Nanobody mutations against a DjlA domain protein

The target is a co-chaperone DjlA N-terminal domain-containing protein from Sandaracinus amylolyticus.

Target sequence: MDFTQLNPQERLALAALVRTMLRLDRSYSSEESERLHAIAEELGDPEAFWEAIERAAQSVTNERELEAVTRGVTRPESRELMLDVLESVAAAEVESSAELKMLADLRALWNMPAPA

Starting nanobody: EVQLVESGGGLVQAGGSLRLSCAASGSIPRIIGSRWYRQAPGKQRELVASITSLGRTKYVDSVKGRFTISRDNAENTLYLQMNSLKPEDTAVYYCWDLILGDDIYTYWGQGTQVTVSS

This is the structural model for those sequences.
């Protein structure tokens, strides 16, 4: 799936999930920063990504709202893309049990199998 | 809270130069990326230049070789050196910071007008 094929609601969900993952990480690395910038470029519209970040900060302010936007991502291709992105952000860090739990919870929510 | 204030805009003749500054003030967490945007009358805002915390820069093609983005981390100040200015560069210029604190935030400056006369 091409990053530019995410619709606005899917971009909002991705932005909210990225923000949530970053809140779990107290030792944010330069690699994670570069990966975040790369994500914005890979979406093909960096302004749309940053607008989604700003919108997520305003409209996705608790776990119930995060779950709602996440459940609204129904396309399997979008779900796979978002997991790949989030795993790439997490992998730029020293391993974190909180980030791994977040990814596992997301797979469960989307009825997606754990990697082999 | 972070506040961004642009300065250095104004009226300049074609071929001239300006240096824009964007000072970040307040209790500043880590700035992990910065950008200059511009918006000409009747047009959408466009990215002009970006710089990451590692110093990687990018420019829109129309300004490559003429504009230079830089950052003074000691003063929390972002710069845009604009040389060989053209009337097409006329716009309001905005700075933008990506900031990591207890969450990830974006902040915008108020904008500074750049007018290039022919």

The site is mostly helical. The target offers basic Arg19 and Arg23, acidic Glu34, Glu41, Glu47 and Glu54, and nonpolar surface at Leu22, Tyr28, Trp50 and Ile53. Numbering is sequential along each chain, with no antibody scheme. All structures and binding effects are computed rather than measured. The reference is the best design so far.

Mutant 1. Looking at alanine in place of the binder's Arg35, in CDR1, the predicted binding verdict is unfavorable. Arginine rests against target Trp50, probably beyond a methyl group's reach, and the mutant cannot be placed reliably.

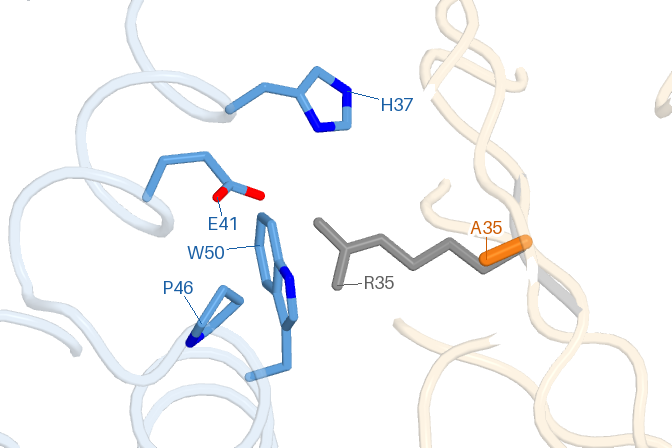
Alanine (new, orange) in place of Arg35 (old, gray), overlaid on the reference pose, with target His37, Glu41, Pro46 and Trp50 (blue). In every panel, a dashed line is a polar contact in that particular model; only those that persist from model to model count as bonds in the text.

Mutant 2. Regarding the target, the mutant with aspartate in place of CDR2's Leu54 is a worse predicted binder than the reference. Leucine lies against target Ser30 and Glu34. No dependable pose emerges, but a carboxylate here could repel Glu34.

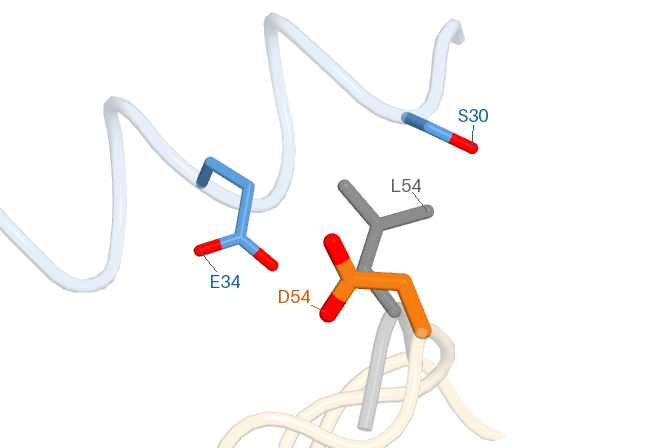
Aspartate in place of Leu54, overlaid on the reference pose, with target Ser30 and Glu34.

Mutant 3. The complex with glycine in place of CDR1's Ile32 and threonine in place of CDR3's Asp103 is predicted to bind far more tightly. Glycine keeps a backbone hydrogen bond to target His37 and adds one to Ser33. Threonine gives up salt bridges with target Arg19 and Arg23, but packs against both and hydrogen-bonds to Arg19's backbone. Either mutation might allow a closer fit, and both enter the reference.

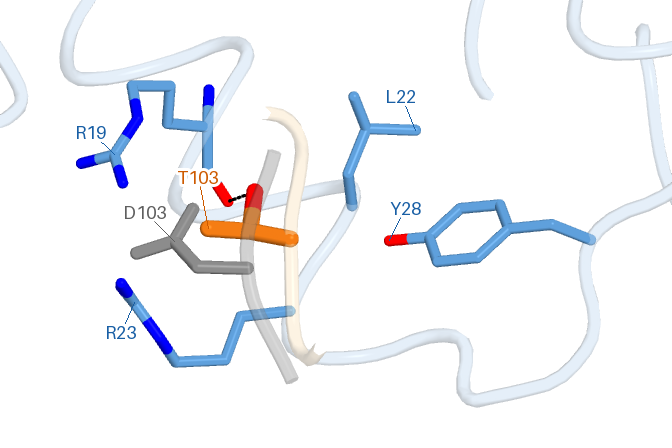
Threonine in place of Asp103, with target Arg19, Leu22, Arg23 and Tyr28.

Mutant 4. The expected effect of isoleucine in place of CDR3's Thr106 is stronger binding. Threonine only grazes target Trp50, Ile53 and Glu54, whereas isoleucine sits against all three, probably burying more nonpolar surface. The mutation is carried forward.

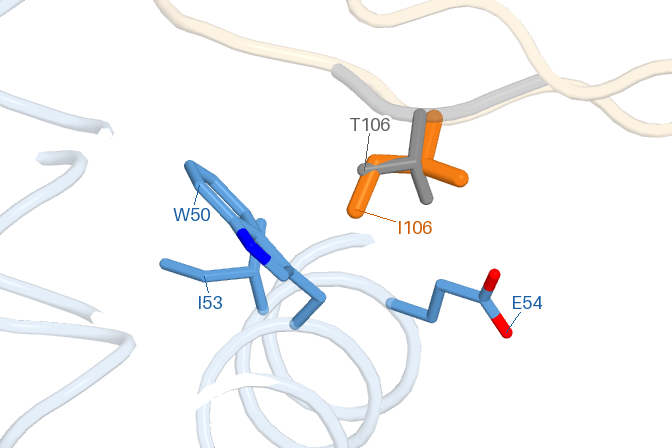
Isoleucine in place of Thr106, with target Trp50, Ile53 and Glu54.

Mutant 5. With tyrosine in place of Ile106, the modelled association seems to deteriorate sharply. Isoleucine's fit against target Trp50, Ile53 and Glu54 gives way to an uncertain pose. The ring may be too bulky here.

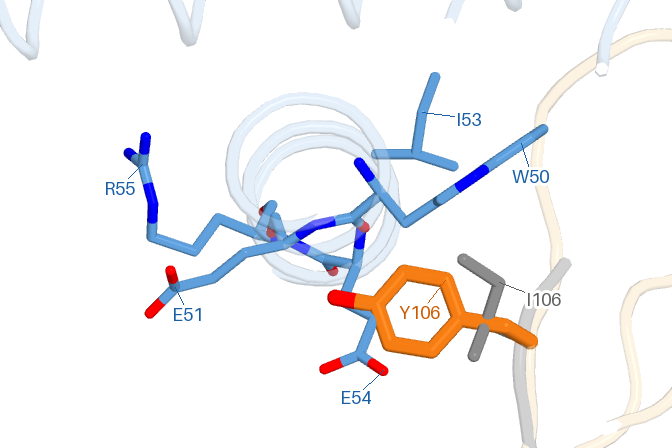
Tyrosine in place of Ile106, overlaid on the reference pose, with target Trp50, Ile53 and Glu54.

Mutant 6. Looking at tyrosine in place of Arg35, the computed verdict is strongly unfavorable. In the current reference, arginine forms a salt bridge with target Glu47, which neutral tyrosine cannot supply. The mutant has no trustworthy pose to confirm that explanation.

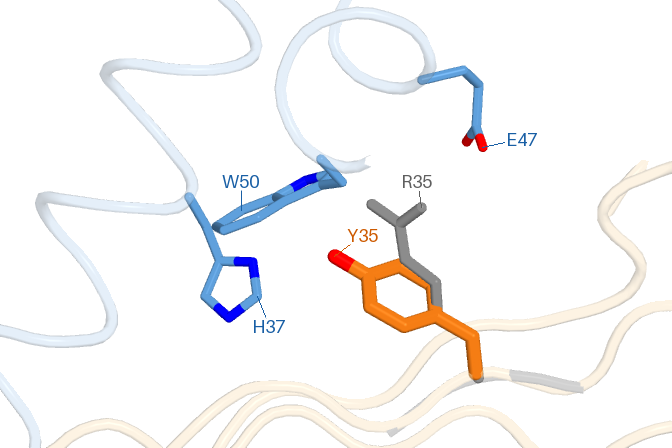
Tyrosine in place of Arg35, overlaid on the reference pose, with target His37, Glu47 and Trp50.

Mutant 7. The mutant with lysine in place of CDR3's Ile104 and alanine in place of Ile106 is a far worse predicted binder. The isoleucines cover target Leu22, Trp50, Ile53 and Glu54, while their replacements meet target Glu95 in a different pose. Adding charge and removing bulk probably undo a hydrophobic anchor.

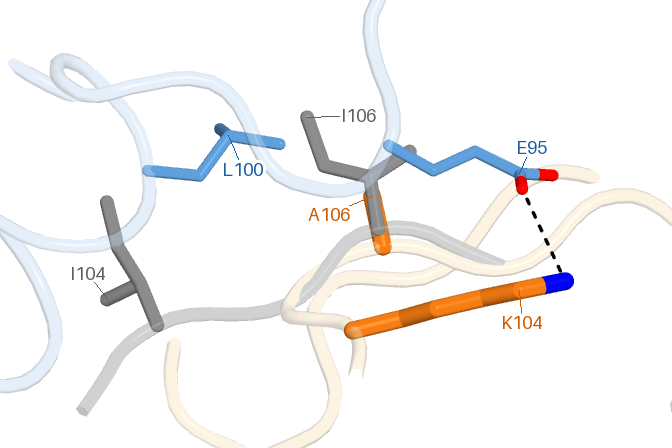
Lysine and alanine in place of Ile104 and Ile106, the reference overlaid on the mutant's pose, with target Glu95 and Leu100.

Mutant 8. The complex with aspartate in place of Thr103 and leucine in place of Ile104 is predicted to bind far less tightly. Aspartate regains salt bridges with target Arg19 and Arg23 but loses the bond to Arg19's backbone, and binder Asp102 loses its bridge to Arg23. Leucine keeps target Ile53 and trades Leu22 for packing against Arg19 and Leu36. This mutant cannot separate the two effects.

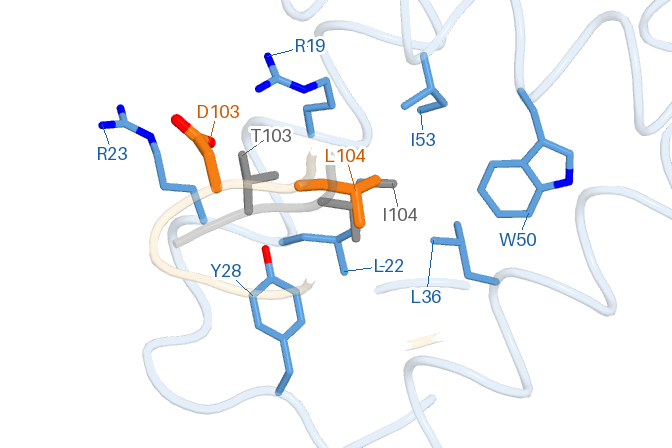
Aspartate and leucine in place of Thr103 and Ile104, with target Arg19, Leu22, Arg23, Leu36 and Ile53.

Mutant 9. The expected effect of glutamine in place of CDR3's Tyr105 and threonine in place of Ile106 is much weaker binding. No reliable pose results. Threonine undoes the earlier gain beside target Trp50 and Ile53, though Tyr105, which only brushes target Arg19 and Arg23, may also matter.

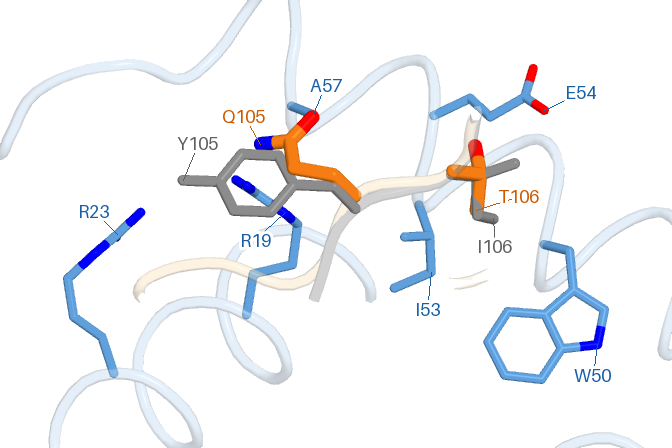
Glutamine and threonine in place of Tyr105 and Ile106, overlaid on the reference pose, with target Arg19, Arg23, Trp50 and Ile53.

Mutant 10. With lysine in place of Arg35, the modelled association seems to deteriorate. The pose shifts, the salt bridge moves from target Glu47 to Glu54, and binder Tyr37 loses its hold on Glu47. Positive charge alone appears insufficient, so arginine's reach or guanidinium shape may count.

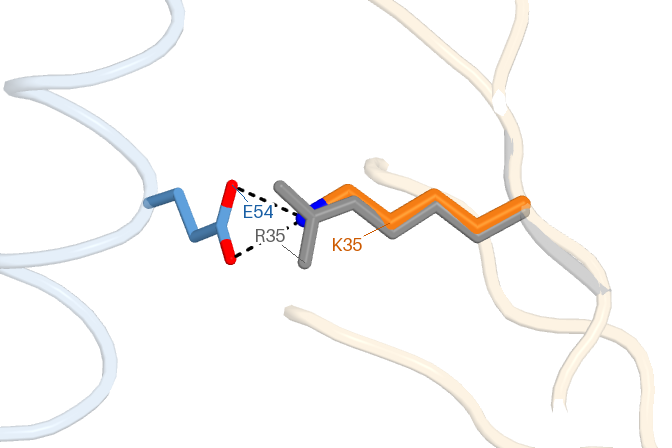
Lysine in place of Arg35, the reference overlaid on the mutant's pose, with target Glu54.

Mutant 11. Looking at valine in place of Thr103, the predicted verdict is strongly unfavorable. Valine still touches target Arg23 but loses the packing and hydrogen bond with Arg19, and binder Asp102 loses its salt bridge. The two side chains are similarly shaped, which points to threonine's hydroxyl.

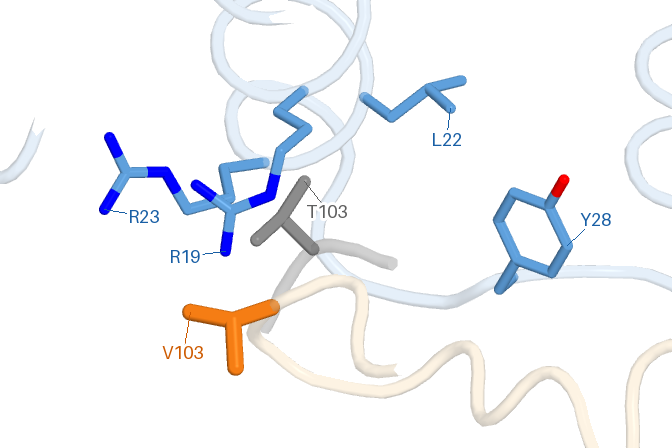
Valine in place of Thr103, with target Arg19, Leu22, Arg23 and Tyr28.

Mutant 12. The mutant with valine in place of CDR3's Leu100 is predicted to be about as good a binder as the reference. Both side chains lean on target Tyr28, suggesting some tolerance of size. Leucine stays.

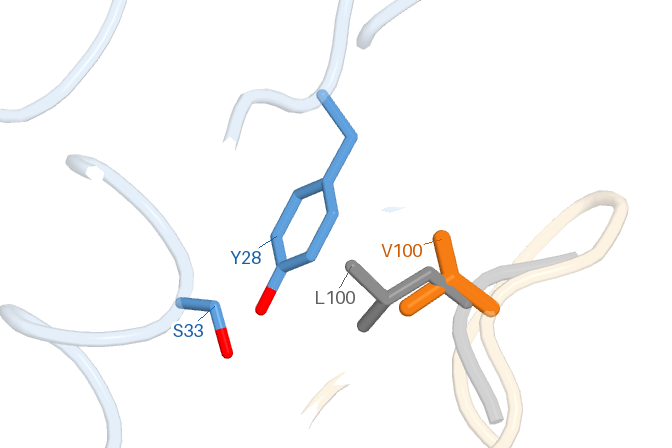
Valine in place of binder Leu100, with target Tyr28 and Ser33.

Mutant 13. The complex with proline in place of CDR2's Ser53 is predicted to bind more tightly. Serine scarcely reaches target Ser30, Ser33 and Glu34, while proline's ring nestles against Ser30 and Glu34 and may also stiffen the loop. This becomes the reference.

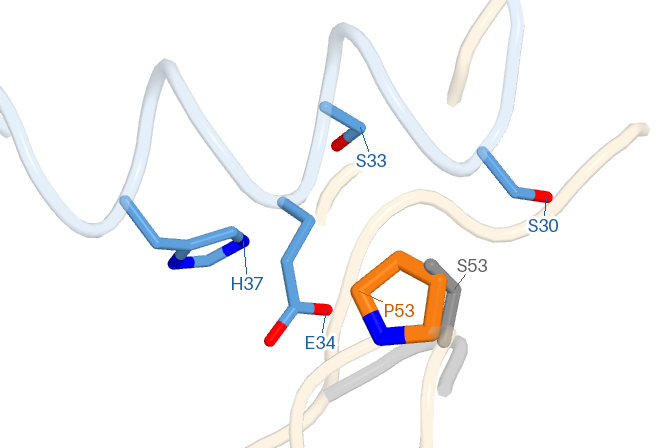
Proline in place of Ser53, with target Ser30, Ser33, Glu34 and His37.

Mutant 14. The expected effect of tyrosine in place of CDR1's Arg30 and methionine in place of Ile106 is much weaker binding. Tyrosine exchanges a hydrogen bond to target Tyr28's backbone for bonds to Ser30 and contact with Ser29. Methionine keeps isoleucine's partners, and binder Gly32 loses its bond to target Ser33. The contacts do not readily explain so large a drop.

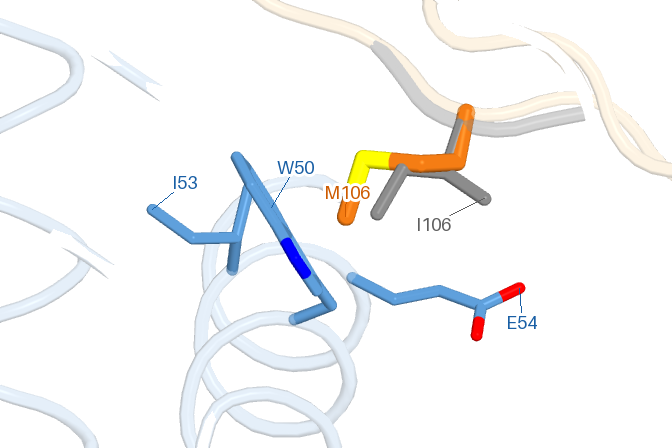
Methionine in place of Ile106, with target Trp50, Ile53 and Glu54.

Mutant 15. With aspartate in place of Tyr105, the modelled association seems to deteriorate greatly. A glancing contact becomes a salt bridge with target Arg19, but the pose shifts, and CDR1 loses hydrogen bonds to target Tyr28, Ser33 and His37. Despite new contacts from binder Ile31, the charge may draw the nanobody into a poorer fit.

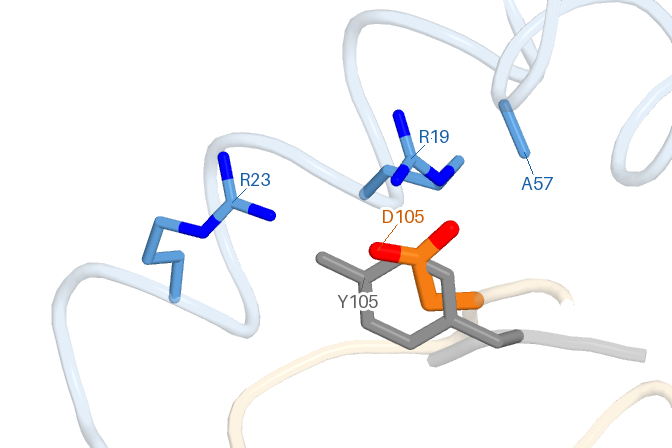
Aspartate in place of Tyr105, with target Arg19, Arg23 and Ala57.

Mutant 16. Looking at tyrosine in place of Ile106, now alongside binder Pro53, the computed verdict is again strongly unfavorable. No credible pose replaces the packing against target Trp50, Ile53 and Glu54, consistent with limited room.

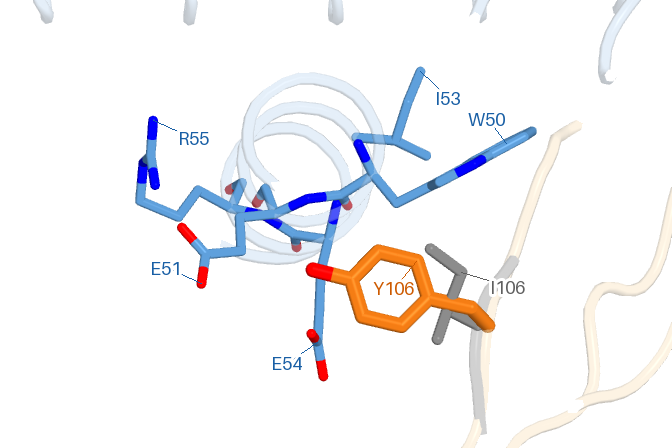
Tyrosine in place of Ile106, overlaid on the reference pose, with target Trp50, Ile53 and Glu54.

Mutant 17. The mutant with only aspartate in place of Thr103 is a far worse predicted binder. Salt bridges to target Arg19 and Arg23 replace the bond to Arg19's backbone, while binder Asp102 loses target Arg23 and binder Ile104 loses target Ile53. The adjacent aspartates may compete. This isolated reversal suggests that threonine contributes to mutant 3's gain.

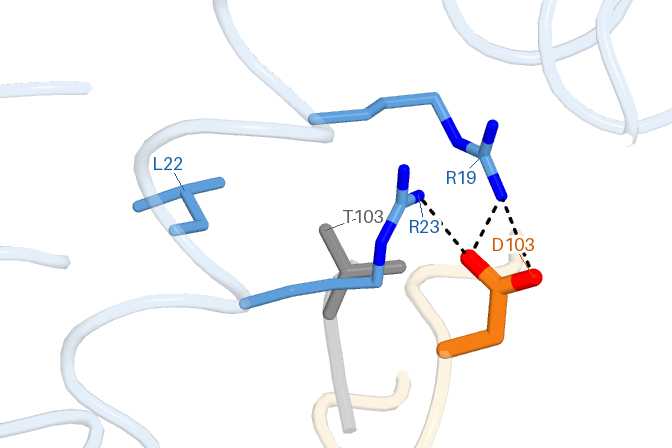
Aspartate in place of Thr103, with target Arg19, Leu22 and Arg23.

The best design is mutant 13, carrying Gly32, Pro53, Thr103 and Ile106. It has a confidently modelled interface and is predicted to bind far better than the start.

Final nanobody: EVQLVESGGGLVQAGGSLRLSCAASGSIPRIGGSRWYRQAPGKQRELVASITPLGRTKYVDSVKGRFTISRDNAENTLYLQMNSLKPEDTAVYYCWDLILGDTIYIYWGQGTQVTVSS

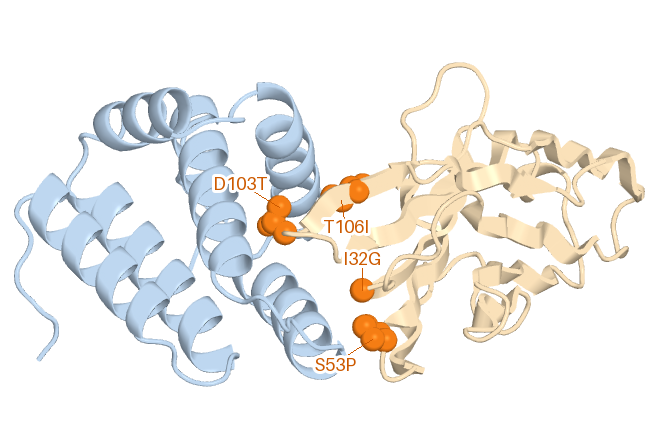
The final complex, with the target pale blue, the binder pale orange and side chains that differ from the start as orange spheres.

The predictions favor a binder with aliphatic side chains at 104 and 106, isoleucine in the best design, over target Leu22, Leu36, Trp50 and Ile53. They favor Thr103 bonding to target Arg19's backbone, with binder Asp102 pairing with target Arg23. They also favor binder Arg35 facing target Glu47, and binder Pro53 against target Ser30 and Glu34. Binder Gly32 makes backbone bonds, though its own contribution is untested, and position 100 accepts leucine or valine. The changes to avoid, as modelled, are tyrosine at 106, valine at 103, replacing Arg35 even with lysine, and aspartate at 54, 103 or 105, even where it adds a salt bridge.